Changing a minibinder against a Shewanella DUF4476 protein

The target is a DUF4476 domain-containing protein from Shewanella, or possibly one domain of it: MRKLIFLLLIISQSTYAVDSEQAKQAAKNIFEKSSSAYTKESLTKVFTSGGYSEQESSEYATKLLKLFNSDEFIGKIQGIYIKHFTAEELVQISEILDHPAYAKFLRLRPIIQQEMSAEINKITTSIK

The starting design is a 92-residue minibinder: SDPEEARDAASIAARFARLVVRQPGDHSFALSALFLVETLLEDYPDDDPDVGELIDRSRRLADAIANDDDEAMREAREELEDFLDDYLERNR

Computed backbone of the complex, before any changes:
Amino acid sequence: MRKLIFLLLIISQSTYAVDSEQAKQAAKNIFEKSSSAYTKESLTKVFTSGGYSEQESSEYATKLLKLFNSDEFIGKIQGIYIKHFTAEELVQISEILDHPAYAKFLRLRPIIQQEMSAEINKITTSIK
Amino acid sequence: SDPEEARDAASIAARFARLVVRQPGDHSFALSALFLVETLLEDYPDDDPDVGELIDRSRRLADAIANDDDEAMREAREELEDFLDDYLERNR
Repeated sequence: MRKLIFLLLIISQSTYAVDSEQAKQAAKNIFEKSSSAYTKESLTKVFTSGGYSEQESSEYATKLLKLFNSDEFIGKIQGIYIKHFTAEELVQISEILDHPAYAKFLRLRPIIQQEMSAEINKITTSIK
Repeated sequence: SDPEEARDAASIAARFARLVVRQPGDHSFALSALFLVETLLEDYPDDDPDVGELIDRSRRLADAIANDDDEAMREAREELEDFLDDYLERNR
């Protein structure tokens, strides 16, 4: 009886102690994967397409990335995720984003949508 | 809290926001970009009316995109772009 109660208390204490750091790490991982499109190359192209020179665009992209990668900014992002999600939810979202099947789904999504549209079009044209 | 660093951050954020506003068609990119701009500037001093206006107009566009409201999006894009053009000209 006492050994089982002690074991349950130890498990409960460990869970609470880890959840805060797990939540922060999960939130950071979610942000990094959600912002993977913000690379030096992609941001430089955004500025160049807006009419800035290649040199200006590279400089602005570097400055913007420095701001988005700062510890202060990452801390704000972590706070926003933790405000809206539990630690367990953040870990689950992070694991979904890392799951190989989900990565494959995202990569194939445009192709699958095109194939579904073609099948729908066959149905539409067969109705008279 | 260095005023010059804060002004430089606002200038880069404003340049980025203007490019986002001018890009047609990619609501997902625009929504995430405007969210990052607002988050970057959220602790800016309340007594800078230009930064406050930038945040307010960015938020209105982001809300219109999130609600898929085409007329609100058109109006919010125009208002934000007009402000950004004036702001960046004044802060060259």

The site is mostly helical and hydrophobic, with two loop tyrosines, Y38 and Y52. From the binder's first helix, A9, I12, F16 and L19 lie along target residues including V46, F47, L64 and L67, while R15 and R18 hydrogen-bond to Y52. From its second helix, F35, L36, T39 and L40 cover a patch around target F73, and D43 forms a salt bridge with K76.

Every structure and binding verdict here comes from computation, not experiment. Each mutant is built on and compared with the current lead, which at first is the starting design.

1. Is the target predicted to be bound less tightly after F16A? Yes, less tightly. Binder F16, in the first helix, nestles among target Y38, L43, F47 and L64, and alanine keeps only F47. The binder shifts, bringing its F29 against target L43 and F68 but breaking the hydrogen bond from R18 to target Y52. The ring probably fills a hydrophobic hollow that a methyl group cannot.

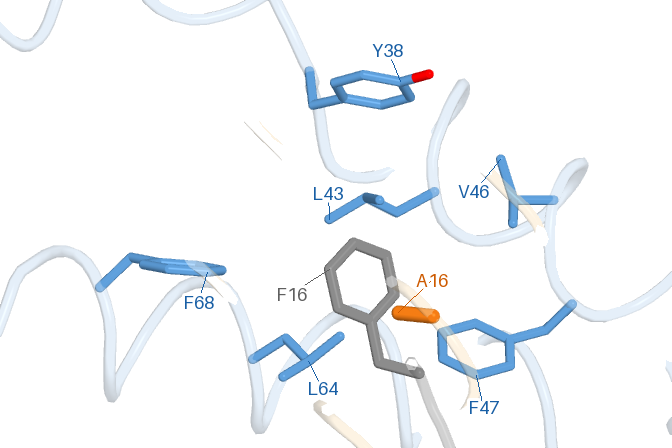
F16A is shown with target Y38, L43, F47 and L64, the old side chain in gray, the new one in orange and target residues in blue. These views use one predicted model apiece and draw its polar contacts as dashes; the description keeps to bonds found in a majority of the models.

2. Can you tell me whether R15L is expected to bind more tightly or more loosely than the current lead? Far more loosely. Binder R15 hydrogen-bonds to target Y52 and leans on Y60. Leucine touches both rings but cannot form the bond, and binder L19 and T39 lose touch with target Y52 and K76, respectively. A short, purely hydrophobic side chain seems a poor substitute here.

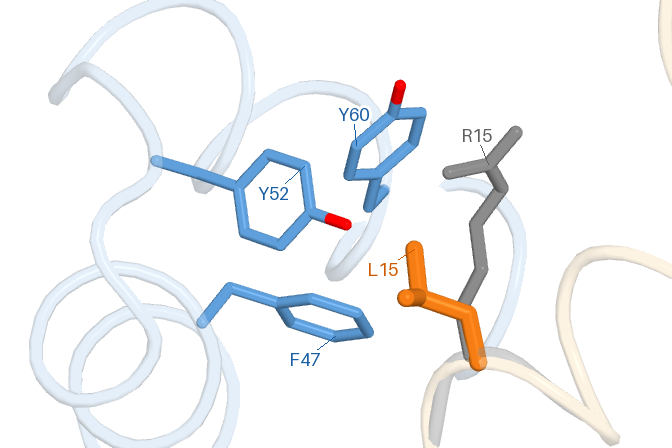
R15L is shown with target F47, Y52 and Y60.

3. What do you think: does A33E push the predicted affinity up or down? Down. Binder A33, in the second helix, only grazes target Y38, whereas glutamate hydrogen-bonds to it. Meanwhile, binder F29 leaves Y38 and F16 leaves target L43. The new bond may not repay the lost packing and the cost of bringing a charge to the interface.

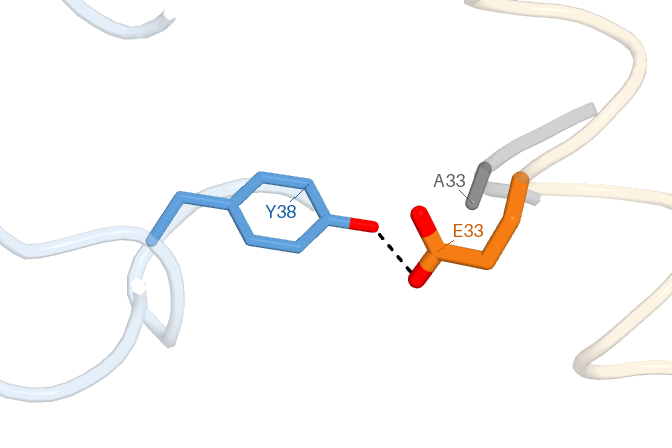
A33E is shown with target Y38.

4. Would R18L help or hurt the modelled interaction? It would hurt. Binder R18 reaches from the first helix to hydrogen-bond with target Y52, and leucine finds no lasting contact. Binder F16 picks up target V46, but that apparently does not replace the long, polar link to the tyrosine.

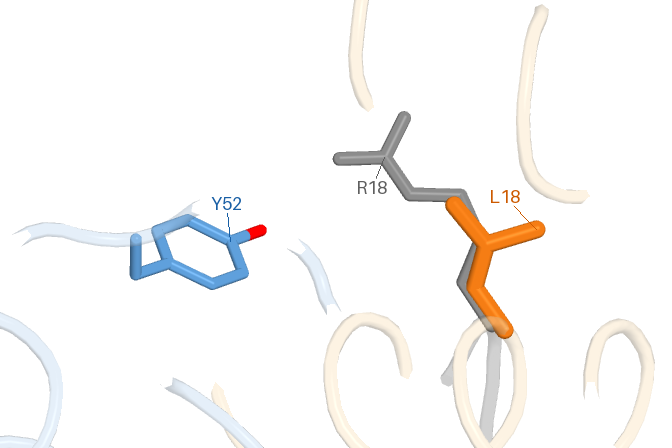
R18L is shown with target Y52.

5. Suppose we swap in L40F. Is that a predicted upgrade for binding? No, a downgrade. In the binder's second helix, either side chain rests on target L67 and F73, so the ring wins no new partner. Nearby, binder T39 loses target K76, which suggests that the extra bulk disturbs the fit.

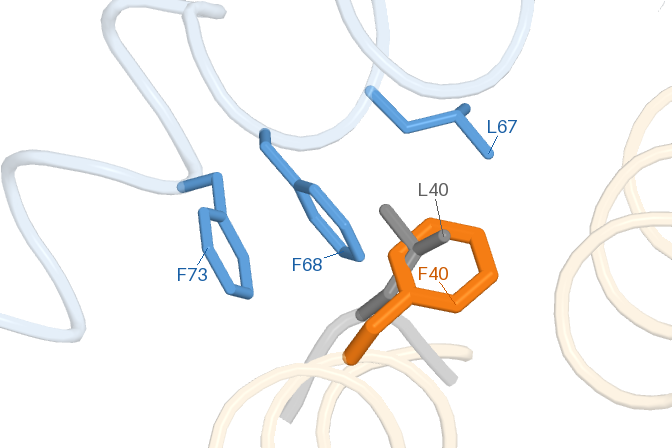
L40F is shown with target L67, F68 and F73.

6. Is computed binding diminished in A9Q/F16L? Yes, greatly. In the current lead, binder A9 sits against target L67, and F16 among Y38, L43, F47 and L64. The mutant has no reliable modelled position on the target, so its contacts cannot be read. Glutamine might crowd L67, or leucine might underfill the hollow, but we cannot divide the blame.

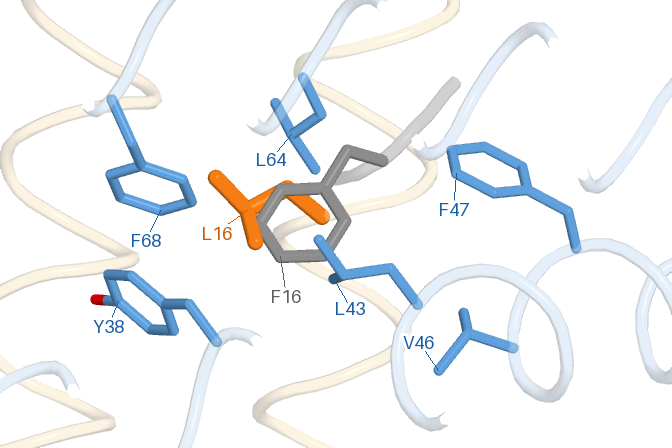
F16L is shown with target Y38, L43, F47 and L64.

7. Do we expect the target to be held less tightly after L19P/F29L? No, about equally tightly. Binder L19 touches target V46, F47, G50 and Y52, and proline retains V46 and G50. Leucine at binder position 29 gives up target Y38, and R18 loses its bond to Y52. Fresh packing, of binder R15 on target F47 and Y52 and of F16 on V46, may compensate, even though proline usually strains a helix. The current lead stays.

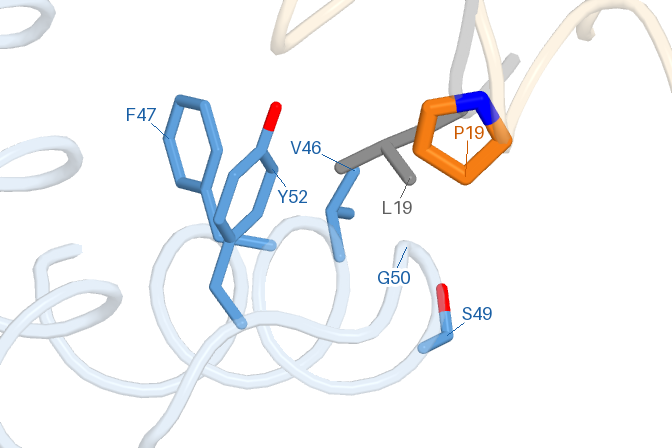
L19P is shown with target V46, F47, G50 and Y52.

8. Would you say R15K binds more tightly or more loosely in the prediction? Neither; it binds about as well, and is not kept. Like leucine, lysine at binder position 15 lies against target Y52 and Y60 without the hydrogen bond. That bond alone therefore cannot explain the R15L result. What lysine shares with arginine, a long chain with a positive tip, probably matters more.

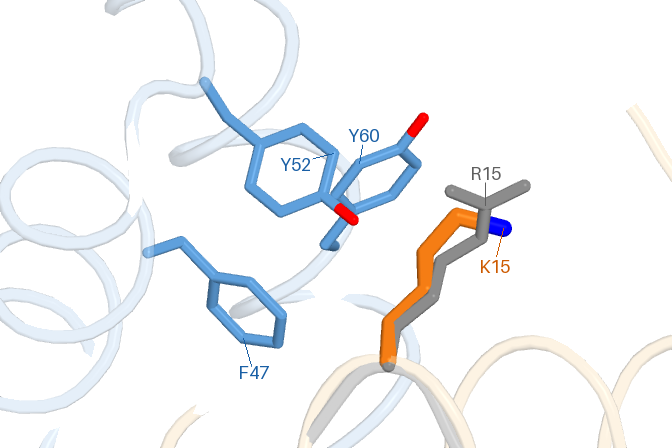
R15K is shown with target F47, Y52 and Y60.

9. In your view, does R15H/L40P move the computed affinity up or down? Sharply down. Binder R15 normally meets target Y52 and Y60, and L40 meets L67 and F73, but this mutant cannot be placed on the target with confidence. Histidine is shorter than arginine and mostly uncharged, while proline may distort the second helix. Either or both could be responsible.

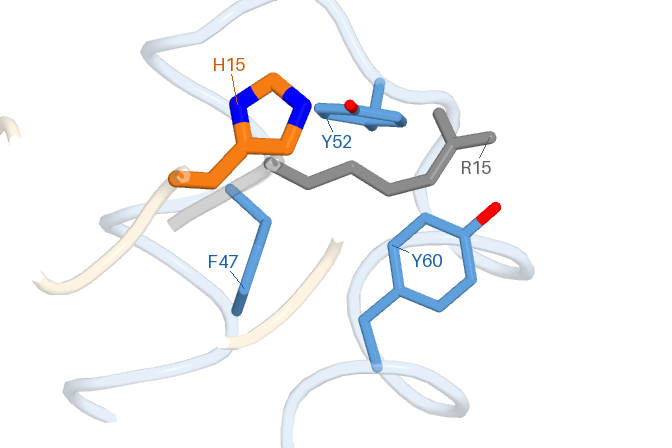
R15H is shown with target F47, Y52 and Y60.

10. Is S32W/L40V predicted to help or hurt? To hurt. Binder S32 only brushes target Y38, whereas tryptophan presses on Y38 and I77. Valine at binder position 40 keeps target L67 but falls short of F73. Binder D8 gains a salt bridge to target K63, while F16 loses L43 and L19 loses Y52. The lost hydrophobic packing may outweigh the gains, though neither change is isolated.

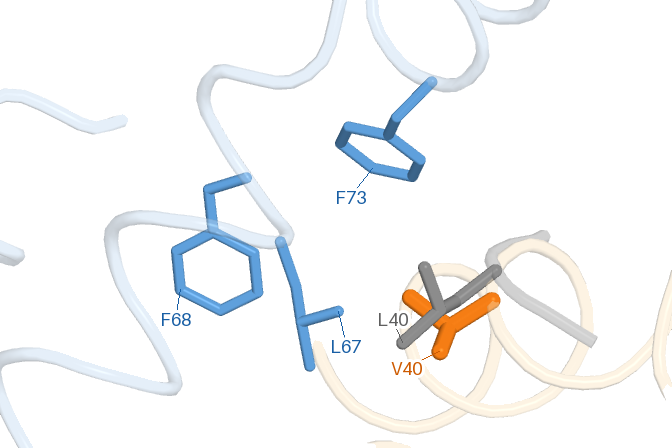
L40V is shown with target L67, F68 and F73.

11. Suppose we try P45A. Does the prediction count that as an upgrade? Yes, an upgrade, and this mutant becomes the current lead. Binder position 45, at the end of the second helix, has no persistent contact with the target as either residue, so its contacts do not explain the gain. Alanine restores a backbone NH and suits helices, and may let this end settle more favorably.

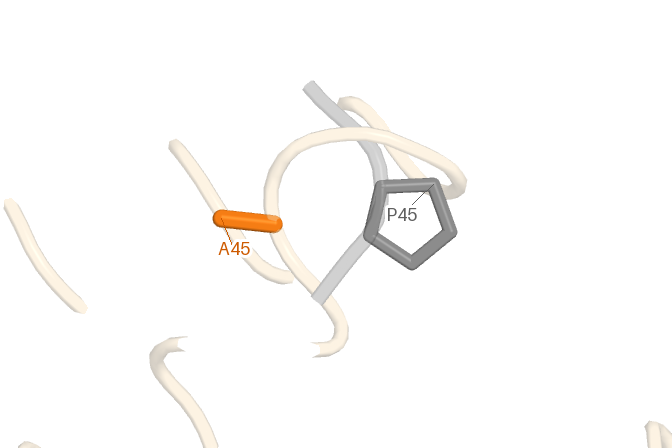
P45A is shown, with no target residue near enough to draw.

12. Is predicted binding diminished by S32N? No, it is about unchanged. In the current lead, which now carries P45A, binder S32 hydrogen-bonds to target Y38. Asparagine preserves the bond and adds some packing against that tyrosine. Either small polar residue seems to serve, and serine stays.

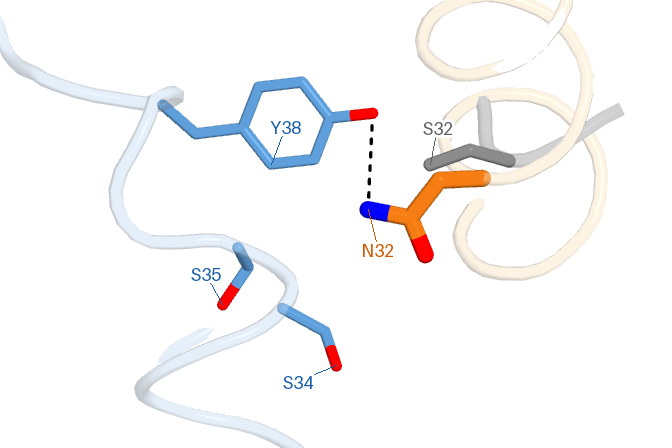
S32N is shown with target S34, S35 and Y38.

13. Will the modelled grip on the target be looser after A13L/F16A? Yes, much looser. Binder A13 has no regular partner, and leucine there reaches target L67. But alanine at position 16 loses target L43 and scarcely reaches F47 and L64. The binder shifts, with R15 losing its bond to target Y52 and L36 leaving F31 and Y38. As with F16A alone, the missing ring is a likely cause, and nearby bulk does not rescue it.

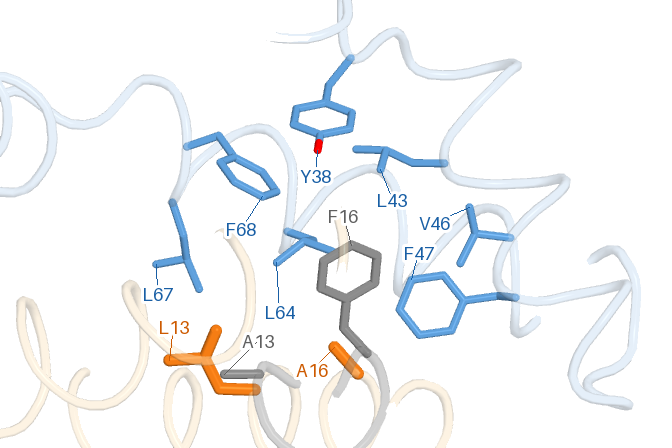
A13L/F16A is shown with target L43, F47, L64 and L67.

14. Can you say whether T39S is predicted to bind more tightly or more loosely than the current lead? Much more loosely. Binder T39, in the second helix, fits against target F73, K76 and I77, and serine holds only F73. The two residues differ by just a methyl group, which appears to fill a snug space that the shared hydroxyl cannot.

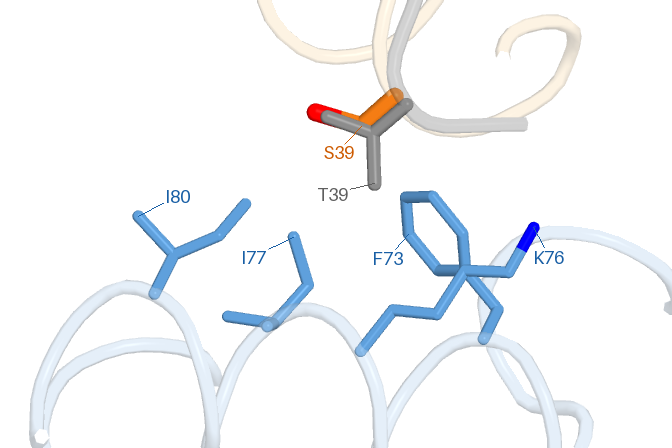
T39S is shown with target F73, K76, I77 and I80.

15. Which way do you think L36W/D43Q pushes the predicted affinity? Neither way, it seems, so the changes are dropped. Tryptophan keeps binder L36's partners, target F31, Y38, F68 and F73, and adds S35. Glutamine at binder position 43 gives up the salt bridge to target K76 but also removes a negative charge beside E72. Elsewhere, binder Q23 gains a hydrogen bond to target S49. Gains and losses may cancel.

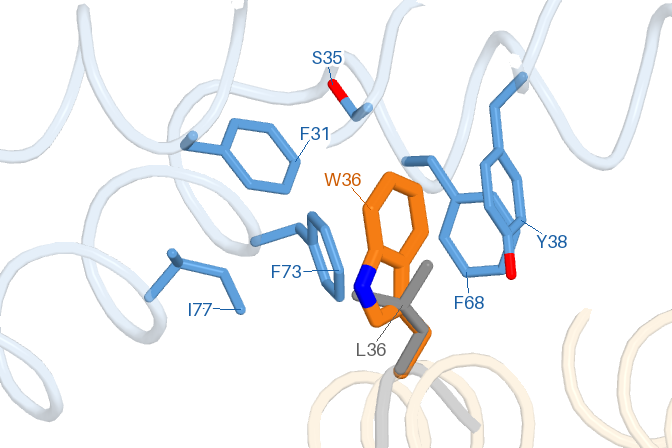
L36W is shown with target F31, S35, Y38, F68 and F73.

16. Would L19A/L36N help or hurt computed binding? It would help, and both changes join P45A in the current lead. Alanine at binder position 19 keeps target V46 and F47 while releasing G50 and Y52. Asparagine at position 36 lets go of target F31, stays against F68 and F73, and hydrogen-bonds to Y38. Binder F16 gains target V46 and F68, and R22 bonds to the G50 backbone, although R15 and S32 lose their bonds to target Y52 and Y38, respectively. The reduced bulk may let the binder seat better, but neither change can be credited alone.

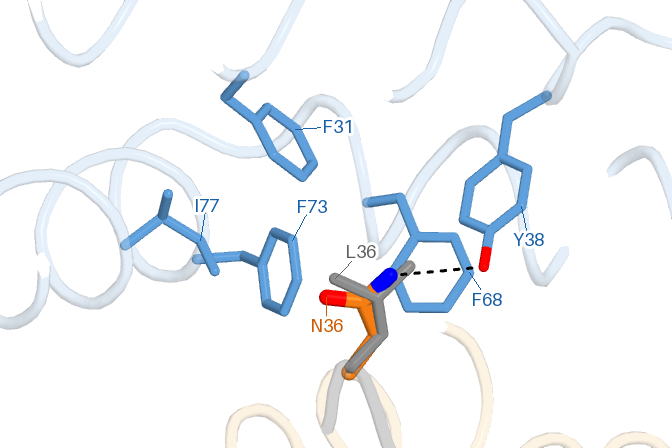
L36N is shown with target F31, Y38, F68 and F73.

17. Suppose we put in V51I/D56E. Should we expect an upgrade in binding? No, more of a wash, and neither is kept. Both positions lie in the binder's third helix and make no sustained contact with the target before or after. Each change preserves the side chain's character, so a neutral prediction is unsurprising.

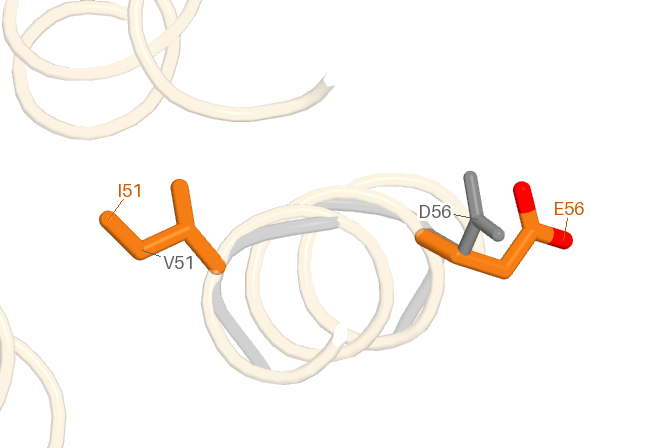
V51I/D56E is shown, with no target residue within drawing range.

18. Is modelled binding diminished in D2R? No, it stays about level, so the current lead stands. Binder position 2 is in a loop at the start of the chain, and neither aspartate nor arginine engages the target. A backbone hydrogen bond appears between binder T39 and target K76, without an evident benefit.

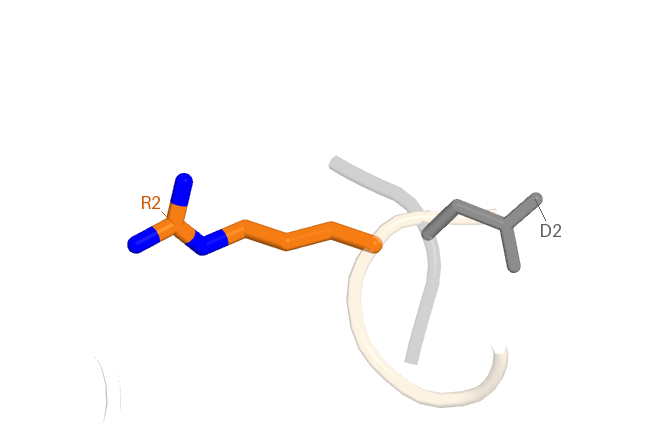
D2R is shown, with no target residue close enough to appear.

The best design overall carries L19A/L36N/P45A. It is predicted to bind far better than the starting design, and its interface is modelled with confidence.

Its sequence is: SDPEEARDAASIAARFARAVVRQPGDHSFALSALFNVETLLEDYADDDPDVGELIDRSRRLADAIANDDDEAMREAREELEDFLDDYLERNR

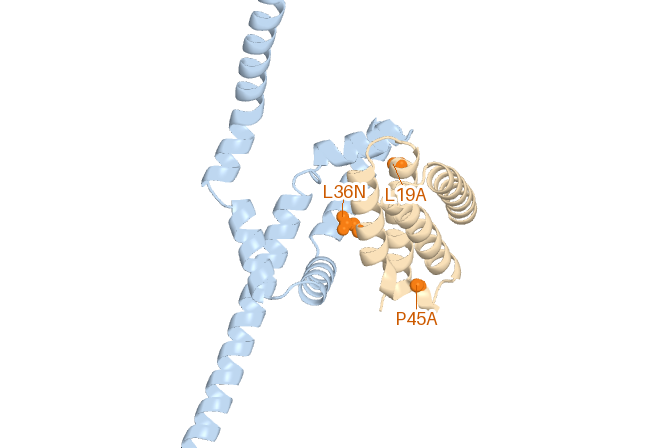
The final complex is shown with the target in pale blue, the binder in pale orange and the side chains that differ from the start as orange spheres.

What, then, does this target want from a binder? The predictions favor a large aromatic ring at binder position 16, set among target L43, V46, F47, L64 and F68. They favor threonine at 39 against F73, K76 and I77, and leucine at 40 against L67 and F73. Beside target Y52, they prefer a long, positive side chain at 15, either arginine or lysine, and a hydrogen-bonding arginine at 18. Binder A9, I12, F29 and F35 supply further packing, and D43 pairs with target K76, though none is tested alone.

The predictions also favor alanine at binder position 19 together with an asparagine at 36 that bonds to target Y38, and alanine over proline at 45, away from direct contact. They weigh against trimming F16 or T39, replacing R15 or R18 with leucine, enlarging L40 to phenylalanine, and putting glutamate at 33. An added contact seems worth little here if it unsettles the packing around it.